# Mutations in a minibinder against a Micrococcaceae NlpC/P60 domain-containing protein

Target sequence: MLAAAYGQLGMTQDCTVLVERALGAAGKPVGDLGPRQFLNHGTVVGDPQPGDMVVQSGHVGIYAGNGQVISSGMNGANQTVVHPLSWLTATGGVTFVRA

Starting binder sequence: SLSEEEKKERMEKVFKEASKELRSRLQSYLDQGLSDEEFAKKMNEAAAKYGKLVRKYKSEEAAEKFGKIYAEYAEKKAAQ

The two are predicted to dock like this:
Amino acid sequence: MLAAAYGQLGMTQDCTVLVERALGAAGKPVGDLGPRQFLNHGTVVGDPQPGDMVVQSGHVGIYAGNGQVISSGMNGANQTVVHPLSWLTATGGVTFVRA
Amino acid sequence: SLSEEEKKERMEKVFKEASKELRSRLQSYLDQGLSDEEFAKKMNEAAAKYGKLVRKYKSEEAAEKFGKIYAEYAEKKAAQ
Repeated sequence: MLAAAYGQLGMTQDCTVLVERALGAAGKPVGDLGPRQFLNHGTVVGDPQPGDMVVQSGHVGIYAGNGQVISSGMNGANQTVVHPLSWLTATGGVTFVRA
Repeated sequence: SLSEEEKKERMEKVFKEASKELRSRLQSYLDQGLSDEEFAKKMNEAAAKYGKLVRKYKSEEAAEKFGKIYAEYAEKKAAQ
């Protein structure tokens, strides 16, 4: 999960594409999913670890550890970037899911 | 015109040099003692630059190689 997410840094893509590609690289291929559907592709956890999915109703990313997340769709160019978890928690609740 | 083997050799040379430059760049950021947020911003800038190279050559191998470098330096930063 995590290494695959870092391999996508700088790519232009939707937030779900990032996580779908990371799941595929981890041997868990999925179809075209909306963000909330990722809740069904692992176990909900209370304490996130690097590589866990960070799920919101309208967004999904990959936890990078140390309060940071790898996401696509966070800027106008949809570039895959590392950003603070607080960018997501400021917009609403997050759920951590371990694939 | 170039053969497929010559095109591959040129691409591998380009990515080998780019990996060396990327490592040097990320090491420089570590040495500056940046905050976690500032380091992430610098890594994002590097990724934008080197992501263009990956897209130009459509090389999944290069993307994976750069990804390992990013992950390595993120771990080093977290250990500071």

All structures and outcomes described here are computed, and none has been measured experimentally.

## A74G

With A74G, the binder is predicted to bind more weakly than the starting design. Ala74, in helix 3, rests against the target's Tyr6, which glycine only grazes. Binder Met43 gains contact with that ring, but binder Asp36 loses its backbone hydrogen bond to target Gln68. Losing the methyl group probably costs both packing and helix stability.

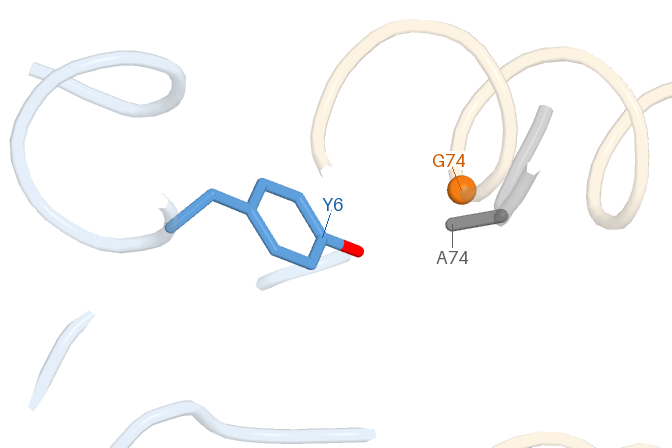
A74G beside target Tyr6, with the old side chain gray, the new one orange and the target blue. In every panel, a dashed line is a polar contact in that particular model; the text follows the consensus of the predictions, so the two can differ.

## N44A

The N44A design is predicted to bind much more weakly than the start. In helix 2, Asn44 lies against the target's Val81 and hydrogen-bonds to the backbone of its Val82. Alanine has no side-chain group to make that bond, and the complex can no longer be modelled reliably.

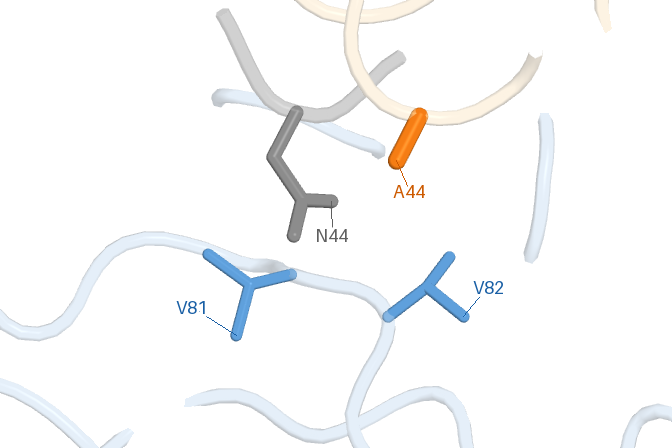
N44A with target Val81 and Val82.

## N44E

Predicted binding is also much weaker with N44E, which leaves the binder's placement uncertain. Glutamate is longer than asparagine, is charged and lacks its side-chain hydrogen-bond donor. Both substitutions suggest that the target strand at Val81 and Val82 needs a short amide partner.

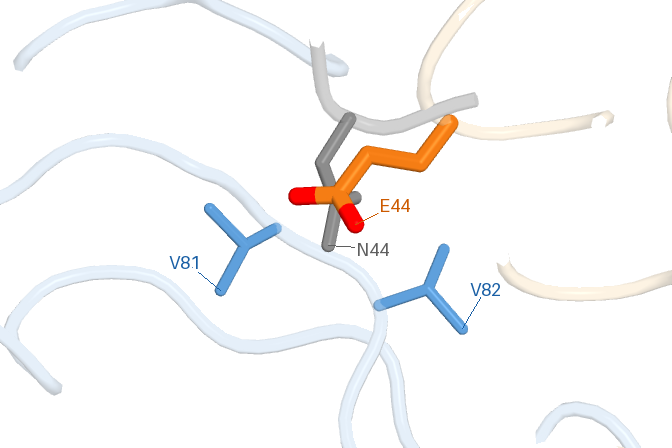
N44E with target Val81 and Val82.

## A47T

A47T is predicted to make binding much weaker than in the starting design. Ala47, in helix 2, sits against the target's Leu9. No dependable complex emerges with threonine, perhaps because its branched side chain needs more room than this spot offers.

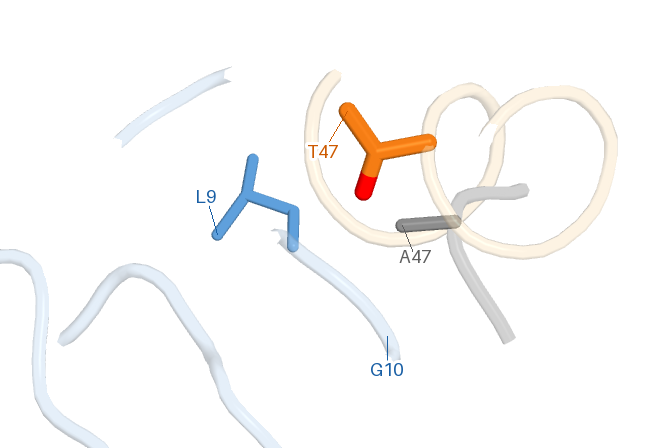
A47T near target Leu9 and Gly10.

## D36Q, E37R and A74I

Combining D36Q, E37R and A74I gives much weaker predicted binding than the start. Originally, Asp36 hydrogen-bonds to the target's Asn66 and Gln68, Glu37 skims its Gln68 and Pro84, and Ala74 meets its Tyr6. Isoleucine might crowd that ring, but the new arrangement is unresolved and no single mutation can be blamed.

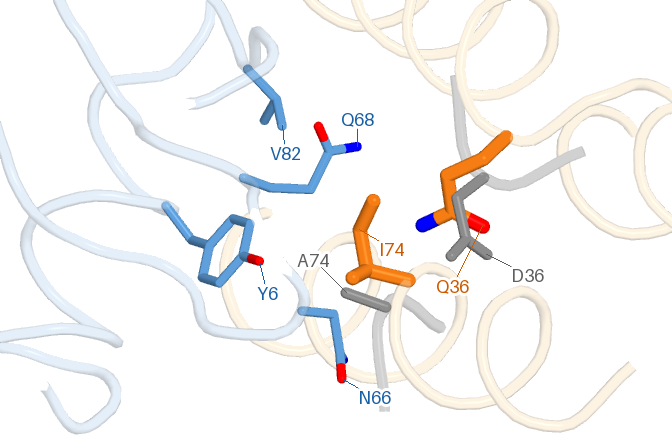
D36Q and A74I with target Tyr6, Asn66, Gln68 and Val82.

## D36Y

The D36Y design is predicted to bind about as tightly as the start and is not kept. Tyrosine, in helix 2, replaces aspartate's hydrogen bonds to target Asn66 and Gln68 with packing against both, while binder Ala74 loses contact with target Tyr6. The gains and losses may cancel.

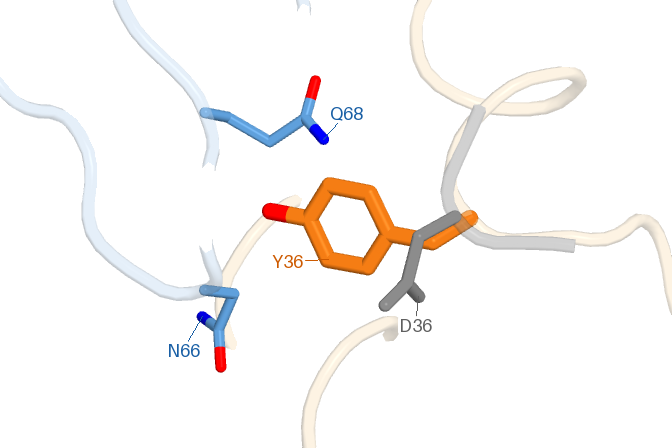
D36Y beside target Asn66 and Gln68.

## E37K, A48S and G51S

With E37K, A48S and G51S, all in helix 2, the binder is predicted to bind much more tightly and becomes the best design so far. Gly51 had no persistent target contact, whereas Ser51 nestles against the target's Gly10 and hydrogen-bonds to its backbone, as binder Arg55 previously did. Lys37, like the glutamate before it, only brushes target Gln68 and Pro84. Ser48 keeps a marginal contact with target Gln79, and binder Met43 now reaches target Tyr6. A short hydroxyl side chain suits an exposed loop backbone, making Ser51 a plausible contributor, but its effect is not isolated.

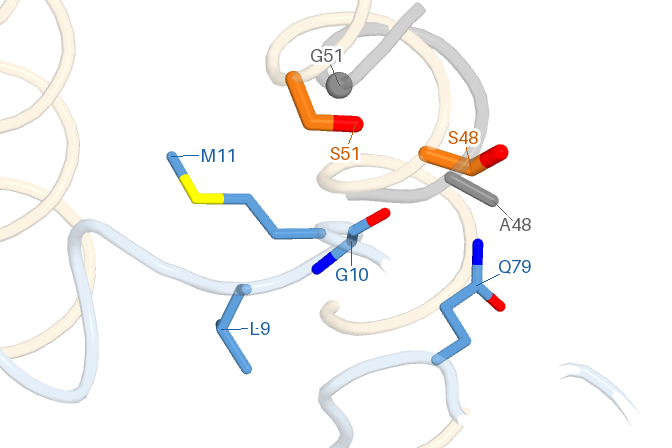
G51S and A48S with target Leu9, Gly10, Met11 and Gln79.

## G67R

Adding G67R to the best design so far makes predicted binding much weaker. Gly67, in helix 3, lightly touches the target's Ala3, Tyr6 and Gly7. The arginine design cannot be placed with confidence, possibly because the two helices approach too closely to admit a long side chain.

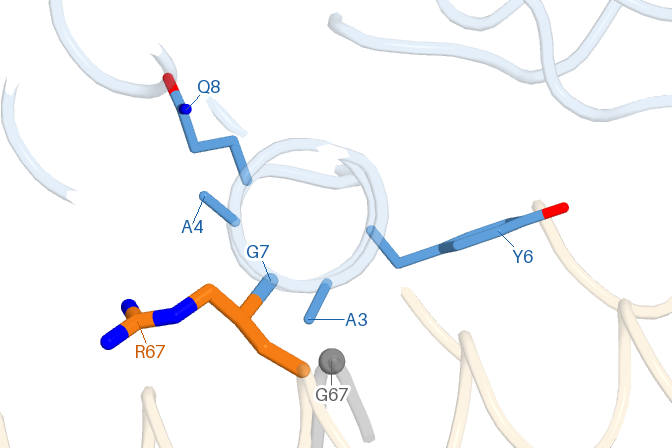
G67R facing target Ala3, Ala4, Tyr6, Gly7 and Gln8.

## A71L

The A71L design is predicted to bind more tightly and takes over as the best design so far. Ala71, in helix 3, contacts only Tyr6 of the target, while leucine extends to its Leu2 and Ala3 as well. Covering more of this hydrophobic helix face likely explains the gain. Binder Ser48 also forms a hydrogen bond to target Gln79.

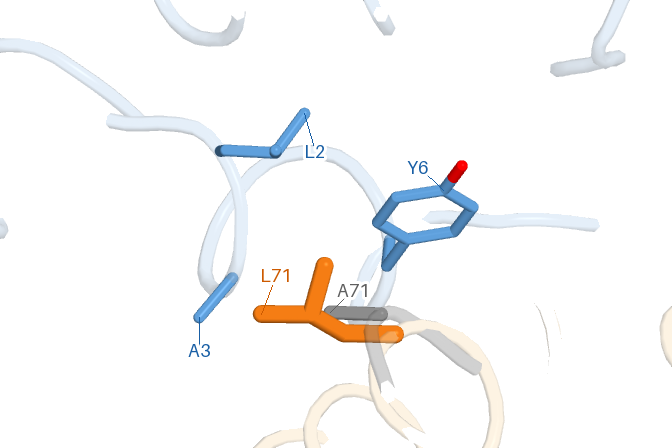
A71L against target Leu2, Ala3 and Tyr6.

## A63E

A63E leaves predicted binding about level with the best design so far, so alanine stays. Ala63, in helix 3, only grazes the target's Gly7 and Met11. Glutamate lies against both and forms a salt bridge with target Arg21. These added contacts bring no clear benefit, perhaps because stripping water from the charged groups offsets them.

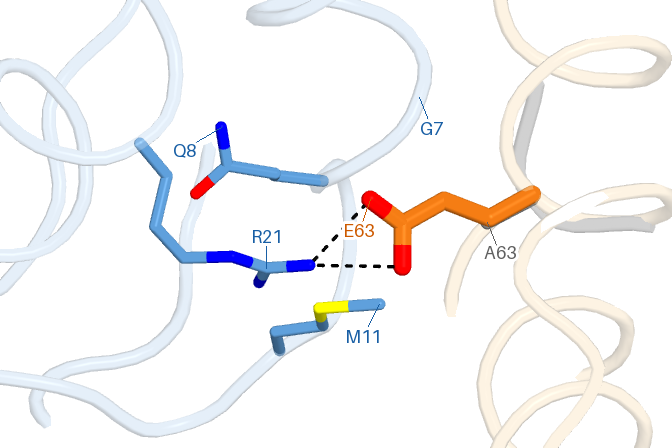
A63E with target Gly7, Gln8, Met11 and Arg21.

## Y70L, A74R and A78E

Together, Y70L, A74R and A78E are predicted to bind much more weakly than the best design so far. Before these helix 3 mutations, Tyr70 covers the target's Tyr6 and Leu9, Ala74 adjoins its Tyr6, and Ala78 skims its Asn66. No reliable complex is found afterwards. Losing the aromatic ring or adding bulky, charged groups nearby could each be responsible.

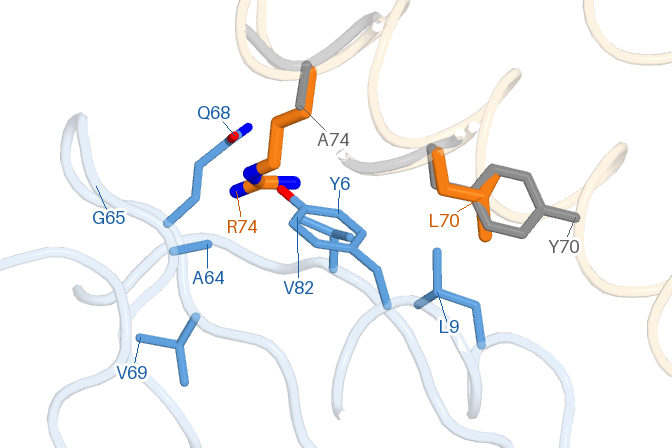
Y70L and A74R laid onto the earlier design's pose, near target Tyr6, Leu9, Gln68 and Val82.

## Y70F

With Y70F alone, predicted binding is essentially unchanged, and tyrosine is retained. Phenylalanine preserves the contacts with target Tyr6 and Leu9, suggesting that the hydroxyl is dispensable. Binder Met43 loses contact with target Leu9, and binder Ser48 its bond to target Gln79, at no evident net cost.

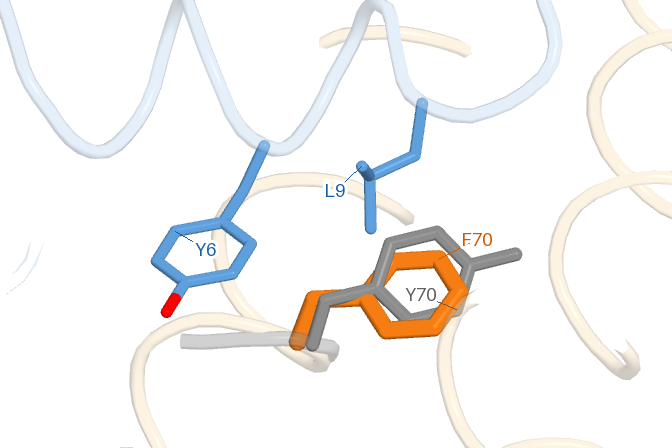
Y70F beside target Tyr6 and Leu9.

## G67A, Y70L and L71E

The design carrying G67A, Y70L and L71E is predicted to bind much more weakly than the best design so far. The original residues all face the target's Tyr6, with Tyr70 also meeting its Leu9 and Leu71 its Leu2 and Ala3. The mutations add a methyl near the target helix, remove a ring and bring charge to a hydrophobic patch. Any of these could matter, and the resulting complex is too uncertain to tell.

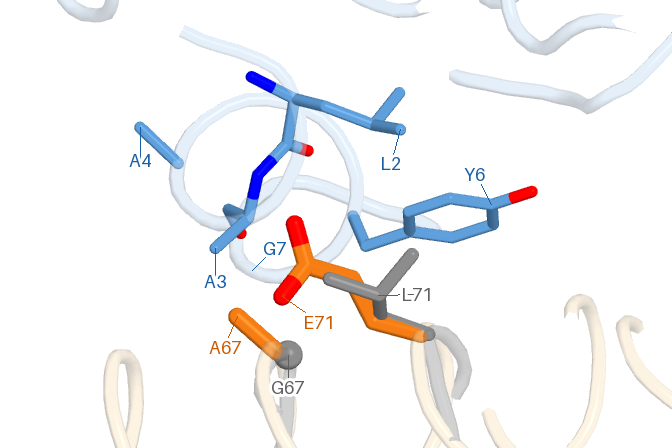
L71E and G67A laid onto the earlier design's pose, with target Leu2, Ala3, Ala4, Tyr6 and Gly7.

## D36L

Predicted binding is tighter with D36L, which becomes the best design so far. At this stage Asp36 offers just its backbone hydrogen bond to the target's Gln68. Leucine instead lies against target Asn66 and Gln68, while binder Ser48 loses its bond to target Gln79. Even polar residues have surface for a hydrophobic side chain to cover. Tyrosine made similar contacts in the starting design without a gain, so size or the surrounding sequence may matter.

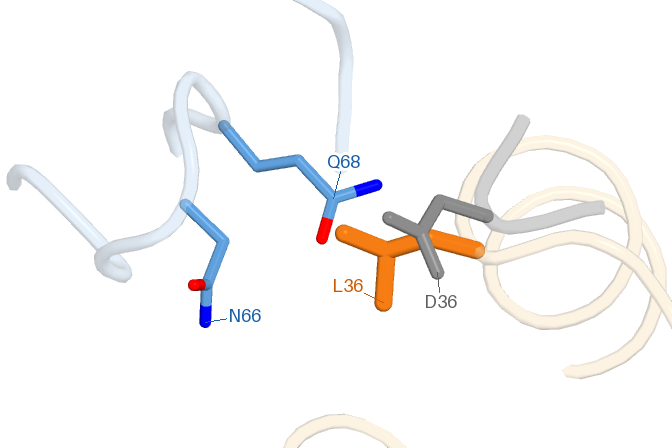
D36L beside target Asn66 and Gln68.

## K37Y

The K37Y design is predicted to bind about as well as the best design so far and is not adopted. Lys37 only brushes the target's Gln68 and Pro84, whereas tyrosine settles against the proline. Binder Leu36 and Met43 lose contact with target Asn66 and Tyr6, respectively, which may offset the new packing.

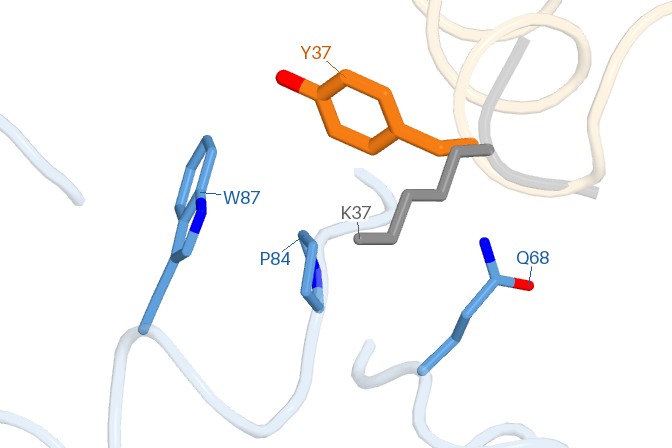
K37Y with target Gln68, Pro84 and Trp87.

## A47Y

A47Y yields much weaker predicted binding than the best design so far. It replaces the methyl group touching target Leu9 with a large ring, and no convincing complex results. As with threonine, lack of space is the likely cause.

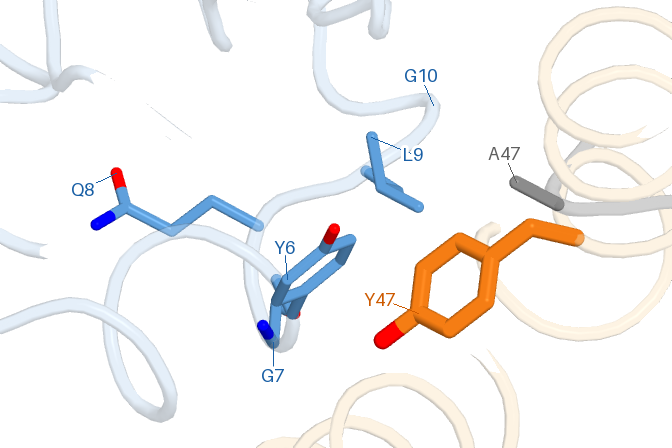
A47Y laid onto the earlier design's pose, facing target residues Tyr6 through Gly10.

## The final design and the target's preferences

The best design overall carries D36L, E37K, A48S, G51S and A71L. It is predicted to bind much more tightly than the start, with a confidently modelled interface.

Final binder sequence: SLSEEEKKERMEKVFKEASKELRSRLQSYLDQGLSLKEFAKKMNEAASKYSKLVRKYKSEEAAEKFGKIYLEYAEKKAAQ

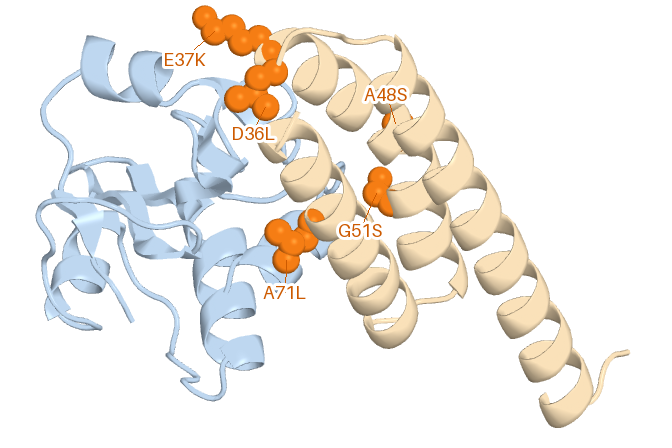
The final complex, with the target pale blue, the binder pale orange and side chains that differ from the start as orange spheres.

The predictions favor hydrophobic coverage of the target's Leu2, Ala3, Tyr6 and Leu9. The binder supplies this through Met43, leucine at 71, tyrosine or phenylalanine at 70, and alanine at 47 and 74. Along the target's strands, the predictions favor Asn44 bonded to the Val82 backbone and leucine at 36 against Gln68 and neighboring Asn66, with binder Ala40 also touching Val82.

Binder Ser51 bonds to the target's Gly10 backbone, although it is favored only as part of a combined change. Binder Val54 against target Met11 and a salt bridge from binder Glu60 to target Arg21 complete the interface, but neither is tested by mutation.

The predictions argue against enlarging binder Ala47, putting arginine at 67, trimming Ala74 to glycine, or replacing Asn44 with alanine or glutamate. Extra contacts from binder positions 37 and 63 bring no clear predicted gain.